The target was a DUF1651 domain-containing protein from Synechococcales.

Target sequence: MATQWWVRPRFDGGCDYVRLRLDGSPAADPAGNVEWIEGSHLPPQMPLLKKRLWFSAELAQRRQLQLQASGFEPSQPVF

Starting minibinder sequence: SRDILLRKKQLGREHQEAVDRYLRAIAYYARRVAASGGRSEFDVENLQYLRELLPEKMDEYLAEDRRRRAQ

Predicted starting complex, target first:
């Protein structure tokens, strides 16, 4: 899948989100080609980015299991 | 940017308002980045992310508007 979303609702009506995307920018990053973005979103405000990391596909898969354990669920895009 | 403004005018009103919200957020972070001399990694990354995200969202908005007009 080119893009995957994980979302955990917050009590304030917003959410925590993680978005993963196969993306070669930066193409030279030896860590991997999966762009991993963590942040929060409280509509109608614009989304906040808290972390942007690049992982190998293997590490991204393991990190997704950790998201499930932390209460994130697969989701449609929230922005 | 003139290109962003021209593309915005092609969108329906609701989506133009959404683009304006993105532009205001970009302006906000740009002022913070300038004030800090780029020393706030949080502000720099959010500015960069919003600048990347906006053209993608505008493409999505245009496609959505066209689908709505076709119905």

All structures and outcomes described here came from computation, and none was measured in the lab.

The first round tried Lys8Tyr, which was predicted to be harmless but no help. Neither lysine nor tyrosine kept up any contact with the target from this spot on the binder's first helix. The starting design remained the template, the best design so far on which each new round was built.

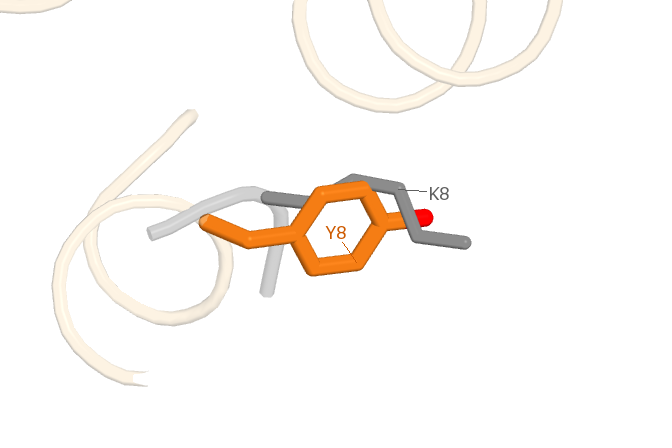
Lys8Tyr, with the old side chain in gray and the new one in orange; target residues are blue in close-ups, but none is near enough to appear here. Throughout, dashed lines are the polar contacts of just the one model drawn; the discussion ignores those that don't recur across predictions.

Leu50Val, on the binder's third helix, underperformed the template in silico. The leucine had only grazed the target's Pro47, yet with valine the binder could not be placed reliably. Valine is shorter and, being branched close to the backbone, less comfortable in a helix, so either property may have mattered.

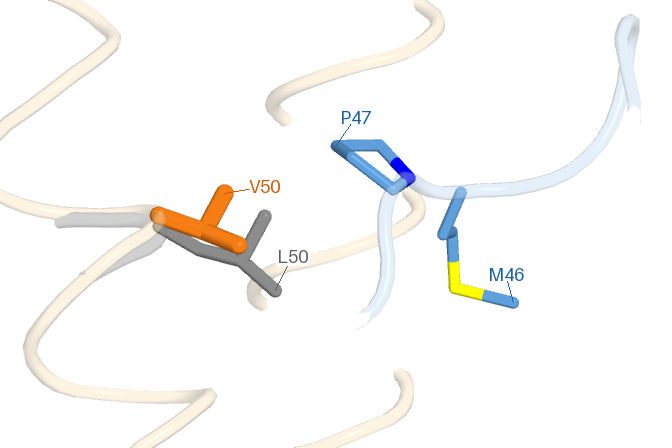
Leu50Val beside the target's Met46 and Pro47.

One position earlier, Tyr49Phe outperformed the template in silico by a wide margin. Tyrosine had rested against the target's Ile37, Leu49 and Phe79. Phenylalanine kept those partners and added Pro47, although the binder's Lys57 lost its hydrogen bond to the backbone of target Phe79. The two side chains differ only by a hydroxyl, which is costly to bury without a partner, so this greasy patch probably preferred the bare ring. The Phe49 design became the template.

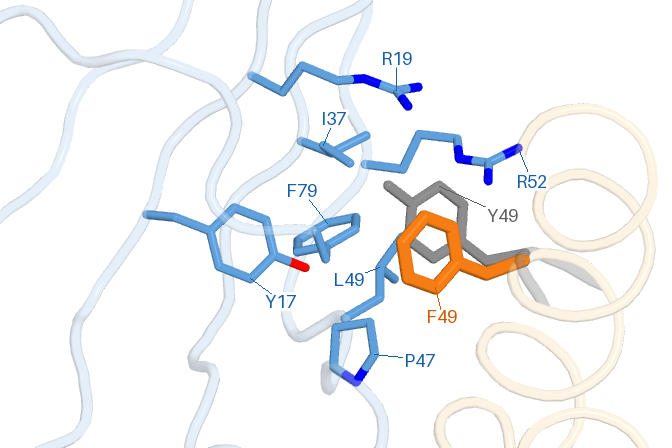
Tyr49Phe among the target's Tyr17, Arg19, Ile37, Pro47, Leu49, Arg52 and Phe79.

Round four combined Lys8Tyr, Glu17Phe and Leu50Tyr, and the set was expected to hurt. Positions 8 and 17 had no lasting target contact before or after. Where Leu50 had skimmed the target's Met46 and Pro47, tyrosine pressed on Met46 and hydrogen-bonded to the Pro47 backbone. The binder's Arg21 also found the backbone of target Pro44. In exchange, binder residues Ala25, Phe49 and Lys57 lost their packing against Met46, Pro47 and Phe79, respectively. The new bonds may not have made up for that, though no single mutation could be blamed.

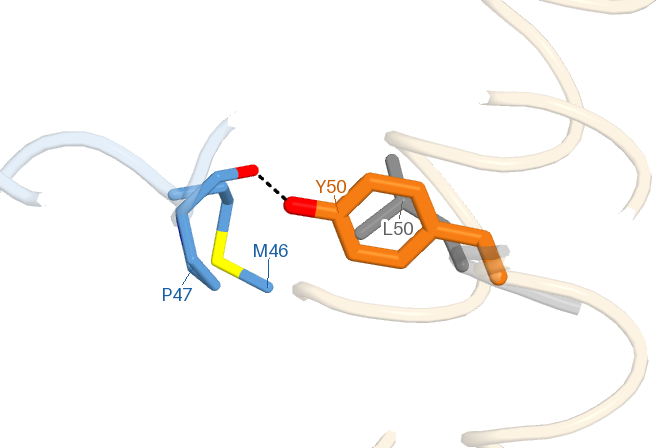
Leu50Tyr with the target's Met46 and Pro47.

Leu53Phe was predicted to be very harmful. Leucine, on the third helix, had sat against the target's Phe79, and the mutant yielded no trustworthy model of the complex. Pairing aromatic rings can be favorable, but this site may have lacked room for a larger, stiffer side chain.

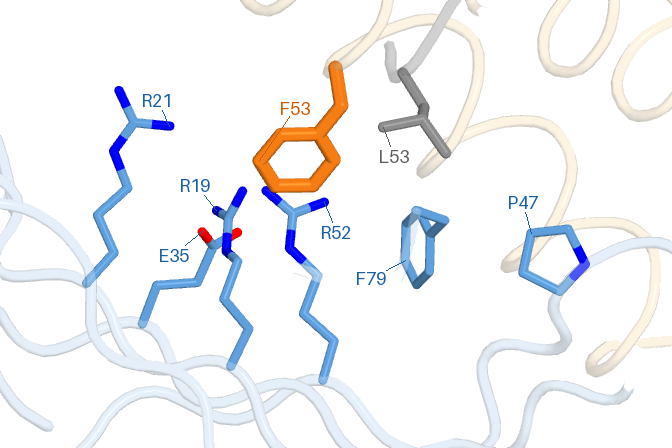
Leu53Phe with the target's Arg19, Arg21, Glu35, Pro47, Arg52 and Phe79.

Next came Asn46Phe, which badly underperformed in silico. This third-helix asparagine had both leaned on the target's Leu49, a strand residue, and hydrogen-bonded to its backbone. With phenylalanine, the binding arrangement became uncertain. The ring cannot make that bond, and its bulk may have been a poor fit so near the target's main chain.

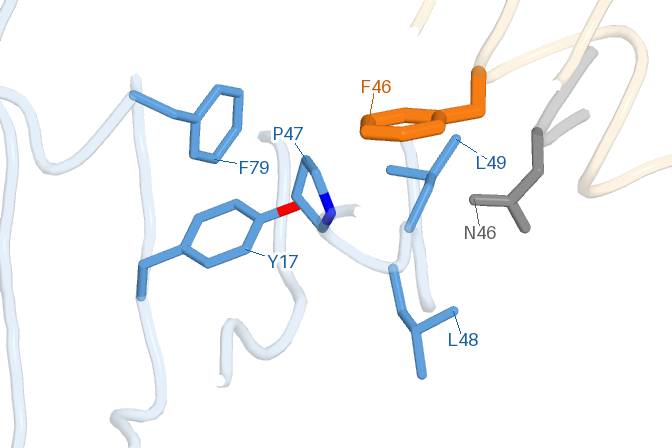
Asn46Phe near the target's Tyr17, Pro47, Leu48, Leu49 and Phe79.

Together, Gln10His, Gln48Ala and Leu50Tyr were predicted to be harmful. Position 10 stayed out of the interface, and Ala48 gave up a faint contact with the target's Arg52. Tyr50 lay against the target's Met46 and Pro47 and again bonded to the Pro47 backbone. As in round four, the binder's Phe49 lost its packing with Pro47, and Lys57 with Phe79. The repetition suggested that tyrosine made its contacts at its neighbors' expense, although it was never tested alone.

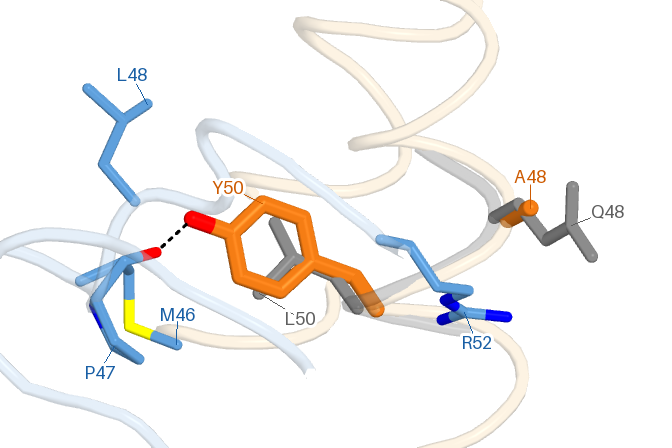
Leu50Tyr and Gln48Ala with the target's Met46, Pro47, Leu48 and Arg52.

Round eight brought Tyr22Phe, Phe42Lys and Gln48Ile, which as a group were expected neither to help nor to hurt. On the second helix, Phe22 met the target's Met46 as tyrosine had, suggesting that the hydroxyl was dispensable. Position 42 still brushed the target's Leu48 but no longer Leu49, and position 48 lost its light touch on Arg52. The template stayed as it was.

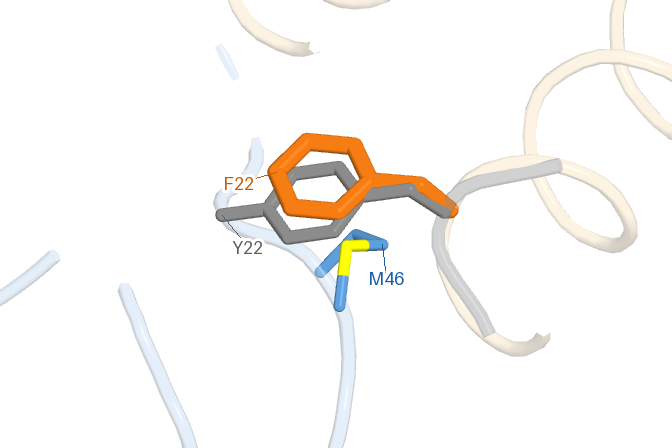
Tyr22Phe next to the target's Met46.

Lys9Tyr performed on a par with the template in silico and was not kept. Like its neighbor on the first helix, position 9 made no persistent contact with the target as either residue.

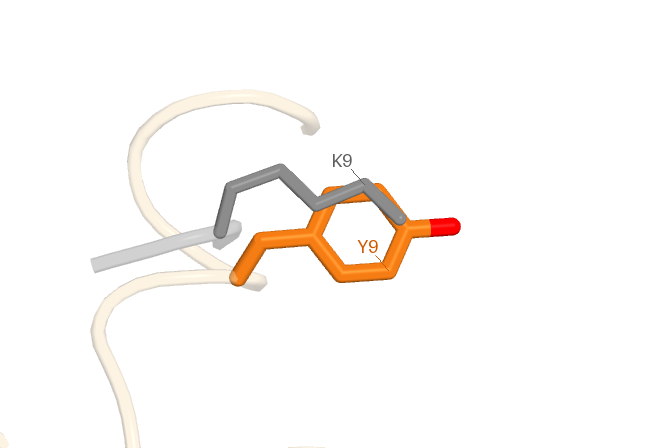
Lys9Tyr, with no target residue close enough to be drawn.

Lys57Met, farther along the third helix, was expected to hurt. Both side chains lay against the target's Phe79, so the contacts did not explain the difference.

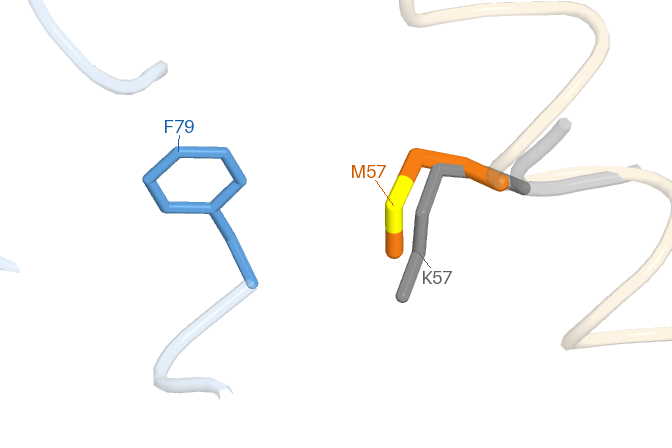
Lys57Met beside the target's Phe79.

With Leu53Arg, the design underperformed severely in silico. Leucine's contact with the target's Phe79 gave way to a complex that could not be modelled with confidence. Arginine is long and charged, while the phenylalanine tried earlier is broad and nonpolar. That both fared so poorly pointed to a need for a hydrophobic side chain of about leucine's size and shape.

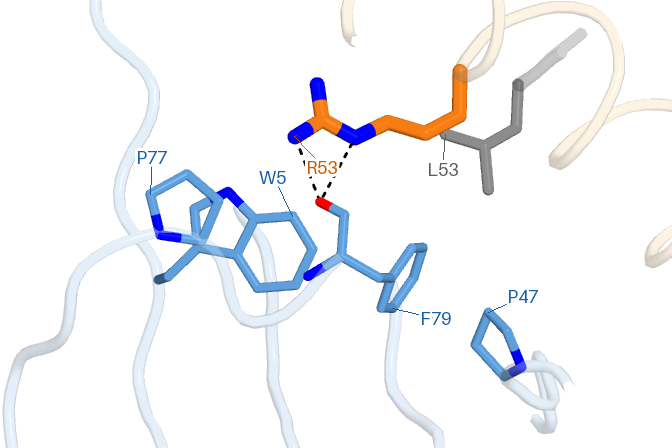
Leu53Arg with the target's Trp5, Pro47, Pro77 and Phe79.

Round twelve joined Glu45Thr, Asn46Gln and Glu52Ile, a combination predicted to be very harmful. Thr45 settled onto the target's Leu49, which glutamate had hardly reached, while Gln46 kept the hydrogen bond to that residue's backbone but not the packing. Ile52 escaped a like-charge neighbor, the target's Glu35, but forfeited the salt bridge to the target's Arg52. Elsewhere, the binder's Glu56 gained a salt bridge to target Arg19, and Lys57 recovered its bond to the Phe79 backbone. The lost bridge was a plausible cause, but this round could not separate the mutations.

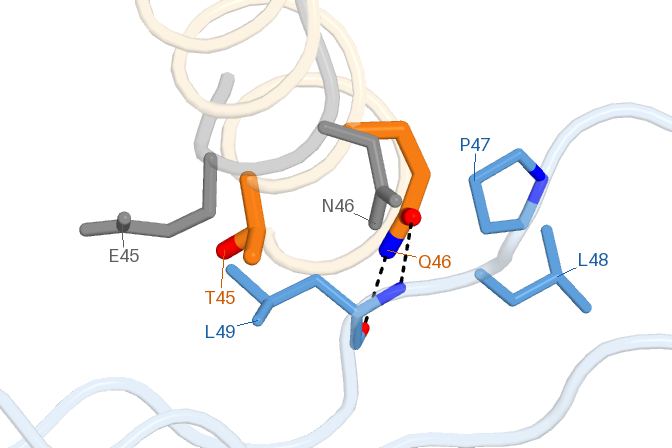
Asn46Gln and Glu45Thr with the target's Pro47, Leu48 and Leu49.

Tyr22Trp underperformed the template in silico. Tryptophan retained the contact with the target's Met46 and extended to Pro47, so no lost contact accounted for the result. Perhaps its double ring fitted this loop less comfortably than a single one.

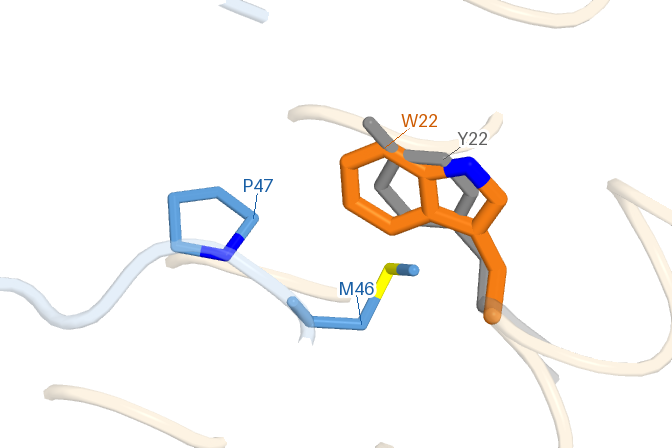
Tyr22Trp alongside the target's Met46 and Pro47.

Also on the second helix, Tyr29Asp was predicted to be harmless, with no real gain. A glancing contact with the target's Leu48 disappeared, while the binder's Leu50 came to rest on the target's Met46. Tyr29 apparently contributed little to the interface, and the template was unchanged.

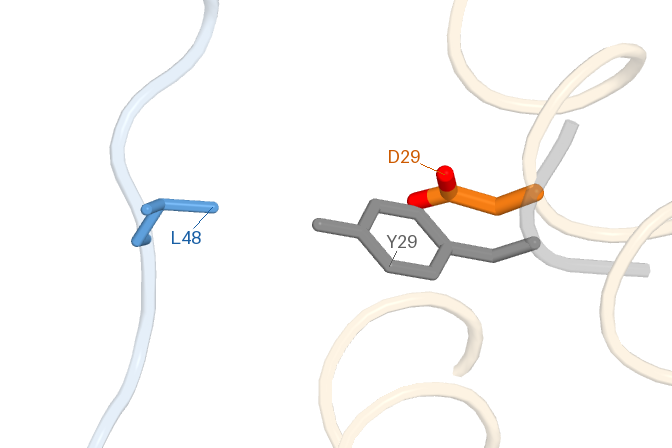
Tyr29Asp near the target's Leu48.

The charge reversal Glu52Lys was expected to hurt a great deal. Glutamate had paired with the target's Arg52 despite the nearby Glu35. Lysine lost that pairing and put a positive charge close to the target's Arg21. The binder's Glu45 took up a bridge to Arg52, evidently without compensating. Alongside round twelve, this suggested that the target's arginines favored an acid at binder position 52.

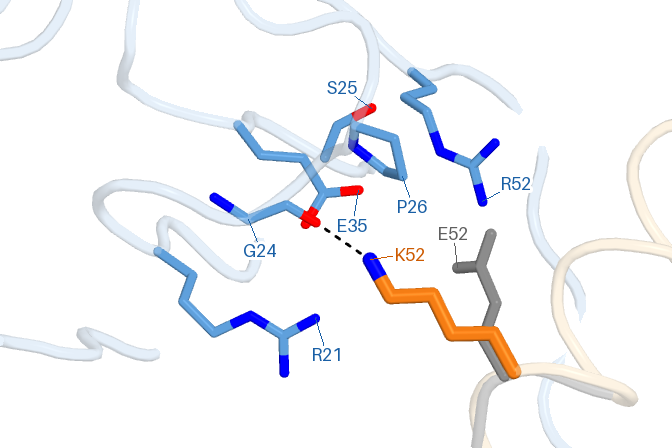
Glu52Lys with the target's Arg21, Gly24, Ser25, Pro26, Glu35 and Arg52.

Asn46Tyr underperformed in silico by a large margin. Tyrosine still touched the target's Leu49, but its hydrogen bond went to the backbone of Pro47 instead of Leu49, and the binder's Phe49 lost its packing on Pro47. Taken with Asn46Phe, this implied that the Leu49 backbone bond mattered, that a ring was too bulky here, or both.

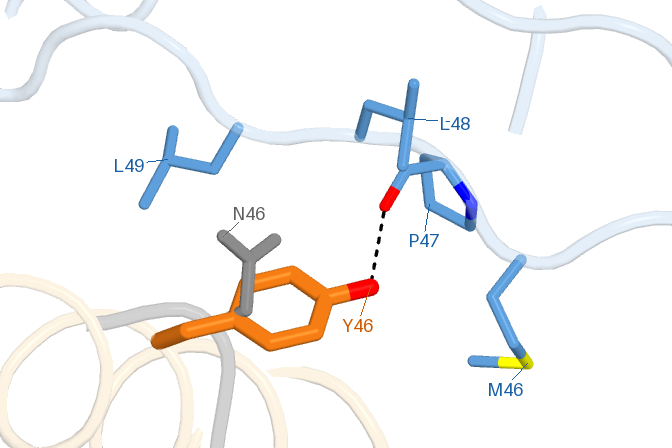
Asn46Tyr with the target's Met46, Pro47, Leu48 and Leu49.

Round seventeen combined Tyr22Phe, Asn46Gln and Pro55Ala, and the result outperformed the template in silico. Phe22 stayed on the target's Met46. Gln46, one methylene longer than asparagine, hydrogen-bonded to the backbones of both Pro47 and Leu49 and shifted its packing from Leu49 to Leu48. The binder's Leu50 gained packing on Met46, while Lys57 lost its packing on Phe79. Position 55 had no stable target contact either way, though replacing a proline may have steadied the third helix. Glutamine's reach was an appealing explanation, but it had not made the Pro47 bond in the poorly performing round twelve, so its value may have depended on its neighbors. The credit belonged to the set, and all three mutations were kept.

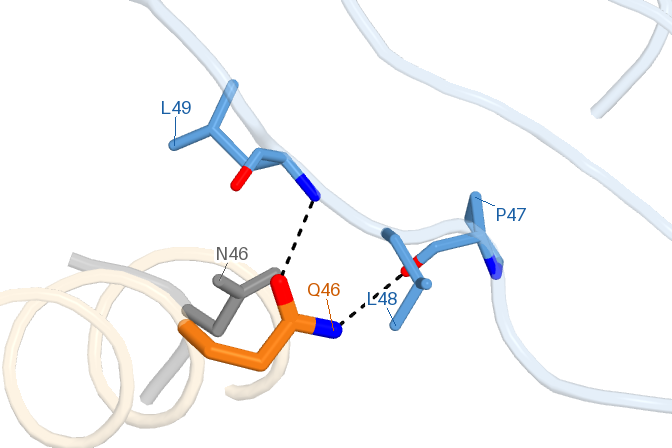
Asn46Gln with the target's Pro47, Leu48 and Leu49.

That design was the best overall. Carrying Tyr22Phe, Asn46Gln, Tyr49Phe and Pro55Ala, it far outperformed the starting design in silico, and its interface was predicted with confidence.

Final sequence: SRDILLRKKQLGREHQEAVDRFLRAIAYYARRVAASGGRSEFDVEQLQFLRELLAEKMDEYLAEDRRRRAQ

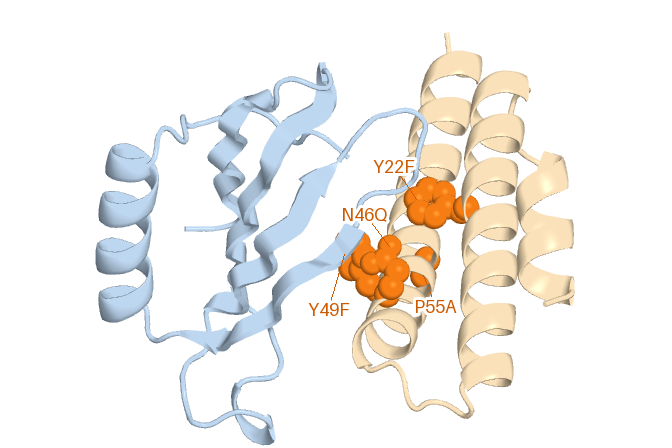
The whole final complex, with the target in pale blue, the binder in pale orange and the side chains that differ from the start as orange spheres.

The predictions favored a binder whose third helix laid well-fitted hydrophobic side chains on the target. Phenylalanine at position 49, against the target's Ile37, Pro47, Leu49 and Phe79, was the clearest gain. Leucine was preferred at position 53, against Pro47 and Phe79, and at position 50, against Met46. From the second helix, Ala25 and a single aromatic ring at position 22 also covered Met46.

Around that core, the models favored an amide at binder position 46 that could bond to the target's Leu49 backbone, glutamate at 52 facing the target's Arg52, and lysine at 57 by Phe79. The binder's Glu56 paired with the target's Arg21 but was never varied. The changes they disfavored were aromatic rings at 46, larger residues at 53, a positive charge at 52, tryptophan at 22, methionine at 57, and valine or probably tyrosine at 50. Tyrosines at positions 8 and 9, away from the interface, brought no predicted benefit.